Mutating a nanobody against glycine cleavage system H protein

The target is the glycine cleavage system H protein of Xanthomonas campestris pv. campestris.

Target sequence: MSEIPGDLKFLKSHEWARVEGNGRVTVGISDHAQGLLGDLVYVELPAVGDTVQAGNGAAVVESVKAASDVYSPVTGTVVEVNASLSDKPETINEDAYGEGWIFVVEIDDKEQLNELLAPDDYAELLEDDAH

Starting nanobody, numbered sequentially rather than by an antibody scheme: DVQLVESGGGLVQPGGSLRLSCAASGFTFSTYAMGWFRQAPGKEREFIGAINSNGRTTYYAVSEKGRFTISRDNSKNTLYLQMNSLRPEDTAVYYCAADDWPGLAGLDEGIYKYWGQGTLVTVSS

All structures here come from models, and all effects on binding are predicted from them, not measured.

Q: The starting binder has no reliably modelled pose, so we have no contacts to go on. Does changing Ser53 to Leu, in its CDR2, hurt predicted binding?

A: Yes, predicted binding suffers. The pose remains uncertain, so contacts cannot tell us why, and the start stays as the running best.

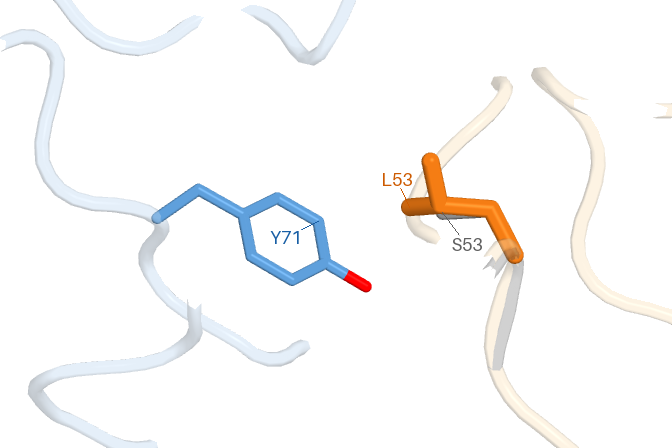
Binder Ser53 to Leu near target Tyr71, with the old binder overlaid on the new pose, the old side chain gray, the new one orange and the target blue. In every panel, a dashed line is a polar contact in that particular model; only those that persist from model to model count as bonds in the text.

Q: Take Trp101 to Tyr with Gly103 to Phe, both in the binder's CDR3. Is the predicted effect on affinity positive, negative or null?

A: Negative. Again there is no dependable pose to explain the result, and both mutations are dropped.

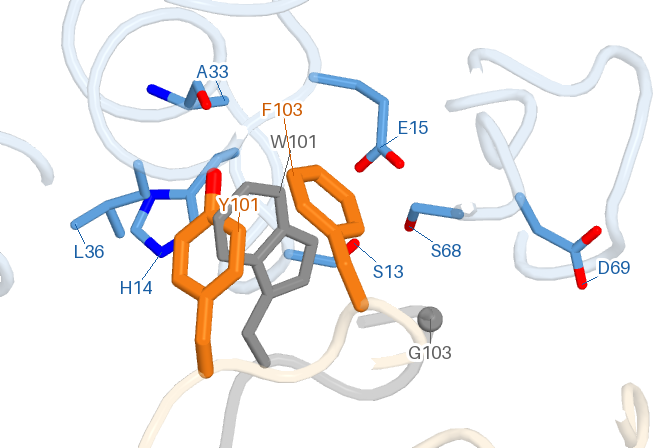
Trp101 to Tyr and Gly103 to Phe, with target residues including Ser13, His14, Leu36 and Asp69.

Q: Imagine a variant that differs from the running best only by Pro102 to Ser and Ala105 to Trp, also in CDR3. How would its affinity compare?

A: It is predicted to be lower. Its placement is unresolved too, so we keep the start.

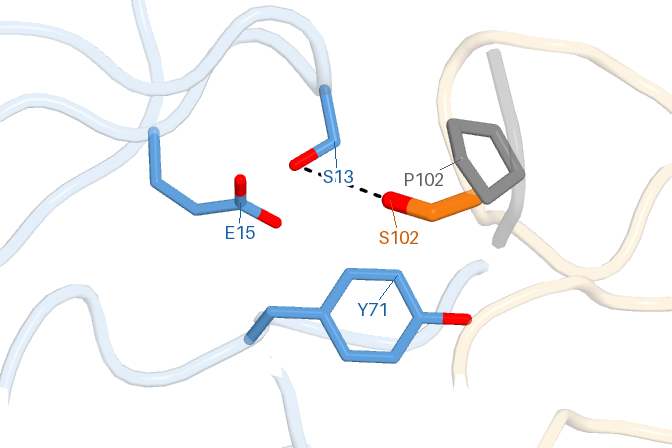
Pro102 to Ser, with target Ser13, Glu15 and Tyr71.

Q: Would Trp101 to Leu with Ala105 to Gly, shrinking two CDR3 side chains, help or hurt the modelled interaction?

A: Hurt. We still have no trustworthy interface to interpret, and neither mutation is kept.

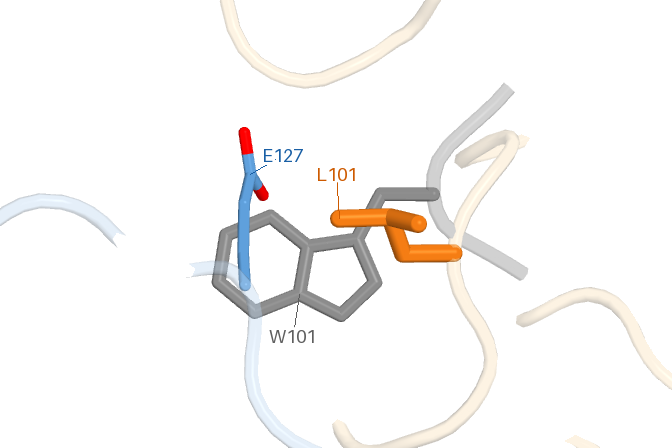
Trp101 to Leu, with target Glu127 and the old binder overlaid on the new pose.

Q: Suppose we change Thr57 to His in CDR2 and Trp101 to Val in CDR3. Would that be an upgrade for predicted binding?

A: Yes, an upgrade, and this variant becomes the running best. The binder now has a credible pose, with His57 resting against target Val60, while Val101 makes no consistent contact. The histidine ring may help by covering a nonpolar side chain, but the two mutations arrive together and neither can claim the gain.

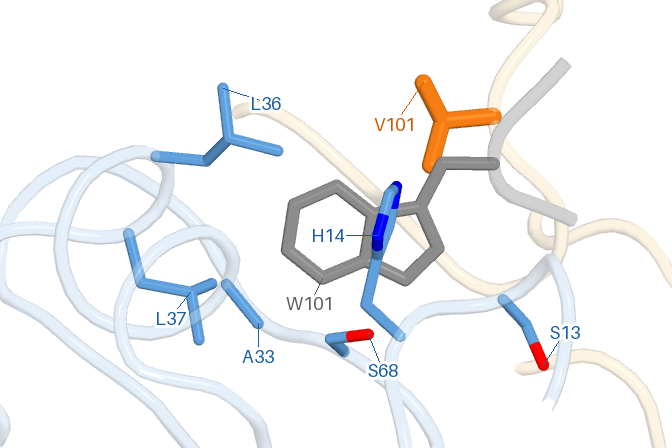
Trp101 to Val, with target Ser13, His14, Ala33, Leu36, Leu37 and Ser68.

Q: Binder His57 lies against target Val60, while CDR3 Leu107 leans on target Lys65 and shares a backbone hydrogen bond with it. Does His57 to Thr with Leu107 to Phe hurt predicted binding?

A: No, it is essentially neutral, and the running best stands. Thr57 only grazes target Glu44 and Val60. Phe107 keeps the backbone bond and spreads over target Glu62 and Val64 through Ala67, and binder Ser53 gains contact with target Tyr71, including a hydrogen bond. Gains and losses may cancel.

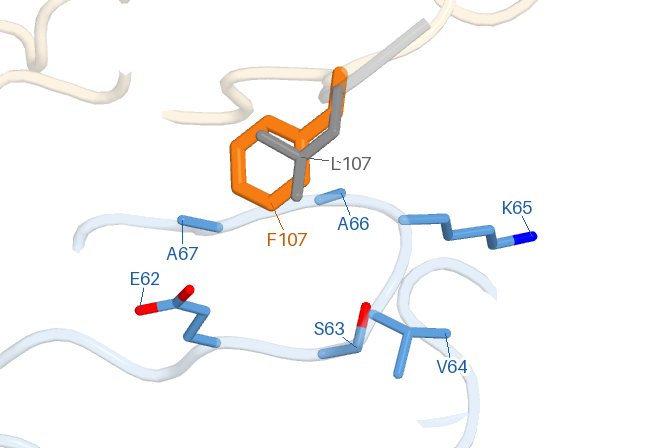
Leu107 to Phe, with target Glu62 through Ala67.

Q: In CDR2, Ser53 hydrogen-bonds to target Asp69 through both backbone and side chain, while Arg56 has no lasting contact. Is the predicted effect of Ser53 to Asn with Arg56 to Tyr positive, negative or null?

A: Strongly negative, so both are discarded. The binder no longer has a well-defined pose. Disturbing the bonds to that aspartate could be responsible, as could removing a positive charge from a binder facing an acidic protein.

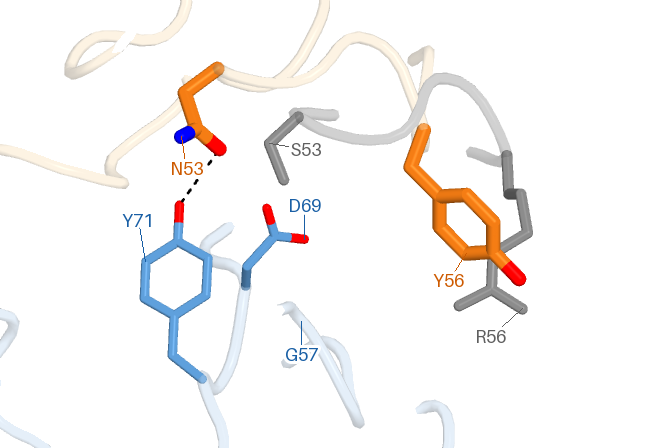
Ser53 to Asn and Arg56 to Tyr, with target Gly57, Asp69 and Tyr71.

Q: Binder Val101 has no regular partner, and Leu107 holds target Lys65. Picture the running best with Val101 to Trp and Leu107 to Phe. How would its affinity compare?

A: It is predicted to be higher, and both mutations join His57 in the running best. The restored Trp101 nestles against target Ser13, His14 and the helix residues Ala33, Leu36 and Leu37, hydrogen-bonding to target Ser68 and the Ser13 backbone. Phe107 covers target Val64 through Ala67 and retains the backbone bond. Together the aromatic side chains probably bury enough surface to outweigh two losses, His57's contact with target Val60 and binder Gly103's hydrogen bond to target Tyr71.

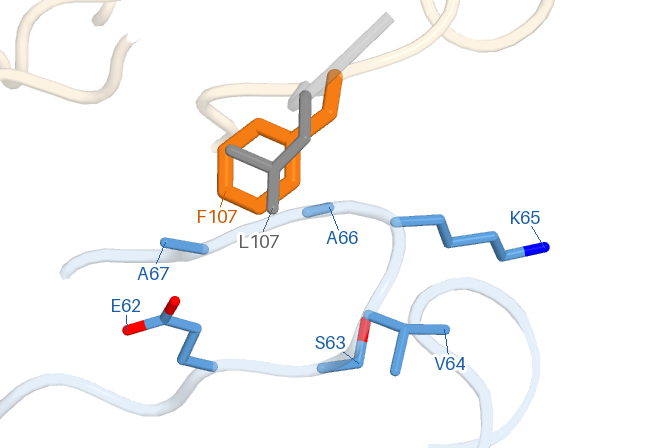
Leu107 to Phe, beside the target stretch from Glu62 to Ala67.

Q: Binder His57 now only brushes target Glu44 and Val60, and Pro102 sits against target Ser13. Would His57 to Thr with Pro102 to Ser help or hurt the modelled interaction?

A: Hurt, so neither is carried forward. Thr57 hydrogen-bonds to target Asp69, and CDR3 gains contacts at target Lys65 and Ala66. But Ser102 scarcely reaches target Ser13 and Tyr71, Trp101 stops packing against that serine, and binder Thr31 and Ser53 lose hydrogen bonds. Proline's rigidity may brace the loop, though this pair cannot establish that.

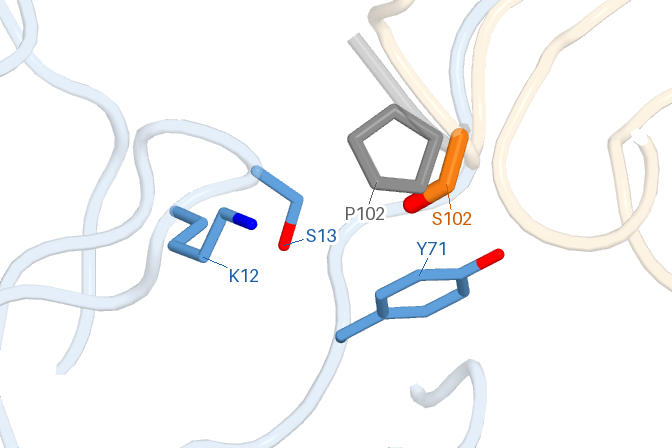
Pro102 to Ser, with target Lys12, Ser13 and Tyr71.

Q: In CDR3, Leu104 lightly touches target Leu36, Leu37 and Ala66 through Ser68, while Phe107 covers target Val64 through Ala67. Would Leu104 to Phe with Phe107 to Leu be an upgrade for predicted binding?

A: No, a large downgrade, and the running best is unchanged. Phe104 presses on target Leu37 and Ala66, and His57 gains packing, but Leu107 holds only target Lys65. Binder Tyr59, Trp101 and Pro102 lose contact with target Ala67, Leu37 and Ser13, respectively. The new ring may displace its neighbours, the old one may be missed, or both.

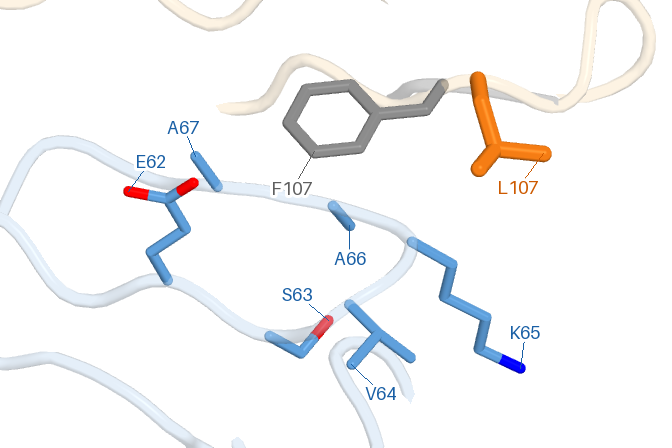
Phe107 to Leu, with target Glu62 through Ala67.

Q: Binder Pro102 still rests on target Ser13. Does Pro102 to Phe, on its own, hurt predicted binding?

A: Yes, it suffers badly, and proline stays. Phe102 contacts target Ser13 and Tyr71, and binder His57 and Leu104 gain packing, yet Trp101 again loses its packing against target Ser13. Since serine and phenylalanine both accompany that loss, proline probably matters for the shape it gives the loop.

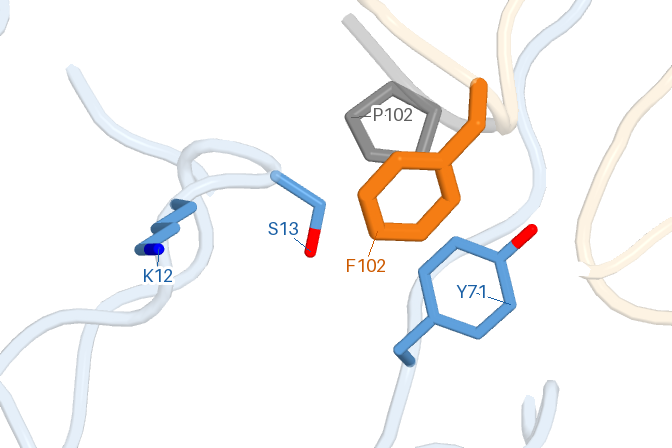
Pro102 to Phe, with target Lys12, Ser13 and Tyr71.

Q: Asp99, in CDR3, makes no persistent contact with the target. Is the predicted effect of Asp99 to Leu on affinity positive, negative or null?

A: Positive, and Leu99 enters the running best. It only skims target Leu36. Elsewhere, Pro102 gains target Tyr71, and binder Asp108 gains packing and a backbone hydrogen bond with target Lys65, while binder Thr31, Ser53 and Trp101 lose hydrogen bonds. The benefit may be indirect, from a resettled loop or from less negative charge near an acidic target.

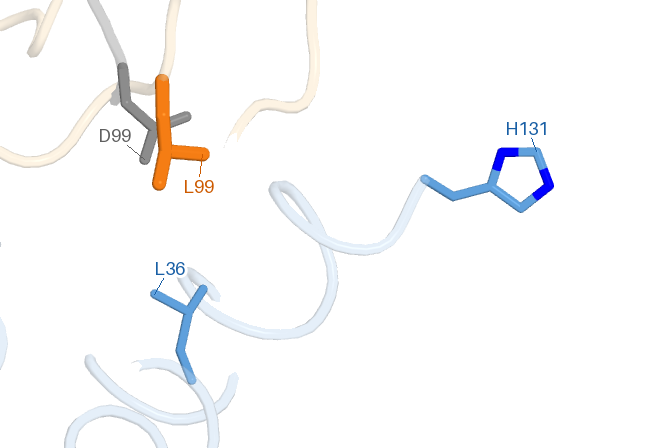
Asp99 to Leu, with target Leu36 and His131.

Q: Ile111, in CDR3, lies against both Leu36 and Lys65 of the target. How would a variant differing only by Ile111 to Met compare in affinity?

A: Its computed affinity is lower, so isoleucine remains. Met111 contacts target Lys65 and Ala66 but leaves Leu36. Although CDR1 and CDR2 gain contacts, Pro102 loses its packing and Asp108 its backbone bond. The stiffer, branched isoleucine may better bridge the target's helix and its Lys65 loop.

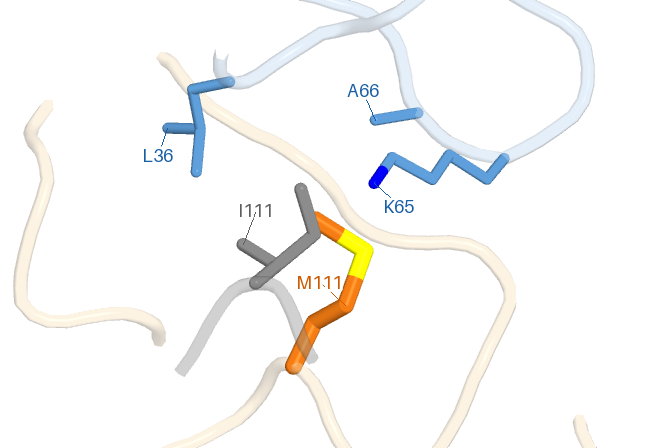
Ile111 to Met, with target Leu36, Lys65 and Ala66.

Q: In CDR3, Gly106 just reaches target Lys65 and Ala66, and Lys113 hydrogen-bonds to the backbone of target Asp129. Would Gly106 to Ala with Lys113 to Arg help or hurt the modelled interaction?

A: Neither, really, and they are not kept. Ala106 makes the same faint contacts, and Arg113 bonds to the backbone of target His131 instead. Trp101 picks up target Leu37, while Pro102 loses target Tyr71 and Ile111 loses target Leu36. These conservative mutations seem to trade contacts without net gain.

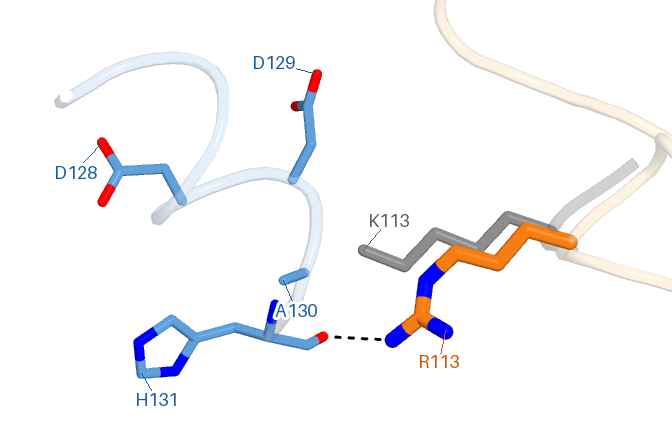
Lys113 to Arg, with target Asp128 through His131.

The best design overall carries Thr57 to His, Asp99 to Leu and Leu107 to Phe. It has a confidently modelled interface and is predicted to bind far better than the start.

Final sequence: DVQLVESGGGLVQPGGSLRLSCAASGFTFSTYAMGWFRQAPGKEREFIGAINSNGRHTYYAVSEKGRFTISRDNSKNTLYLQMNSLRPEDTAVYYCAALDWPGLAGFDEGIYKYWGQGTLVTVSS

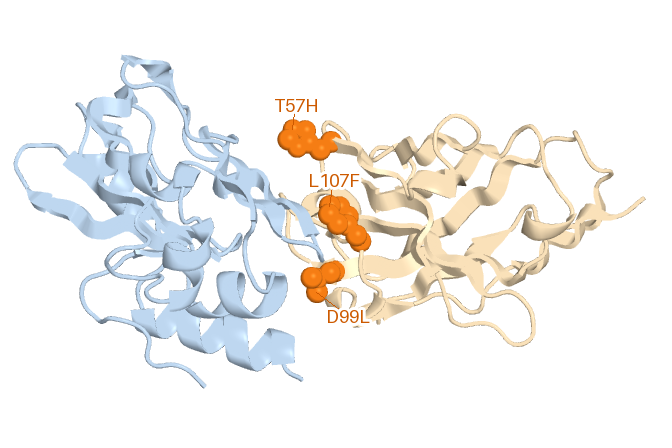
The final complex, with the target pale blue, the binder pale orange and the side chains that differ from the start as orange spheres.

The predictions favor a binder whose CDR3 lies backbone to backbone along the target's Lys65 to Asp69 stretch. Binder Gly103 hydrogen-bonds to target Asp69, Ala105 to target Ala67, and Phe107 and Asp108 to target Lys65. In support, binder Asn52 bonds to target Asp69, Tyr59 rests on target Ala67, and Lys113 reaches the backbone of target Asp129.

Around those bonds, the models favor nonpolar side chains of particular shapes: tryptophan at 101 against target His14, His32, Ala33 and Leu36, rigid proline at 102 against target Ser13 and Tyr71, leucine at 104 and an aromatic ring at 107 over target Ala66, and branched isoleucine at 111 between target Leu36 and Lys65. They also prefer leucine to aspartate at 99. Only the preferences at 99, 102 and 111 rest on single mutations; the others, like the value of His57, are inferred from pairs.

The predictions argue against replacing binder Pro102, putting methionine at 111, moving the aromatic ring from 107 to 104, or enlarging Ser53. A new contact is not enough on its own, since several variants gain one and fare worse as the rest of CDR3 loses its fit.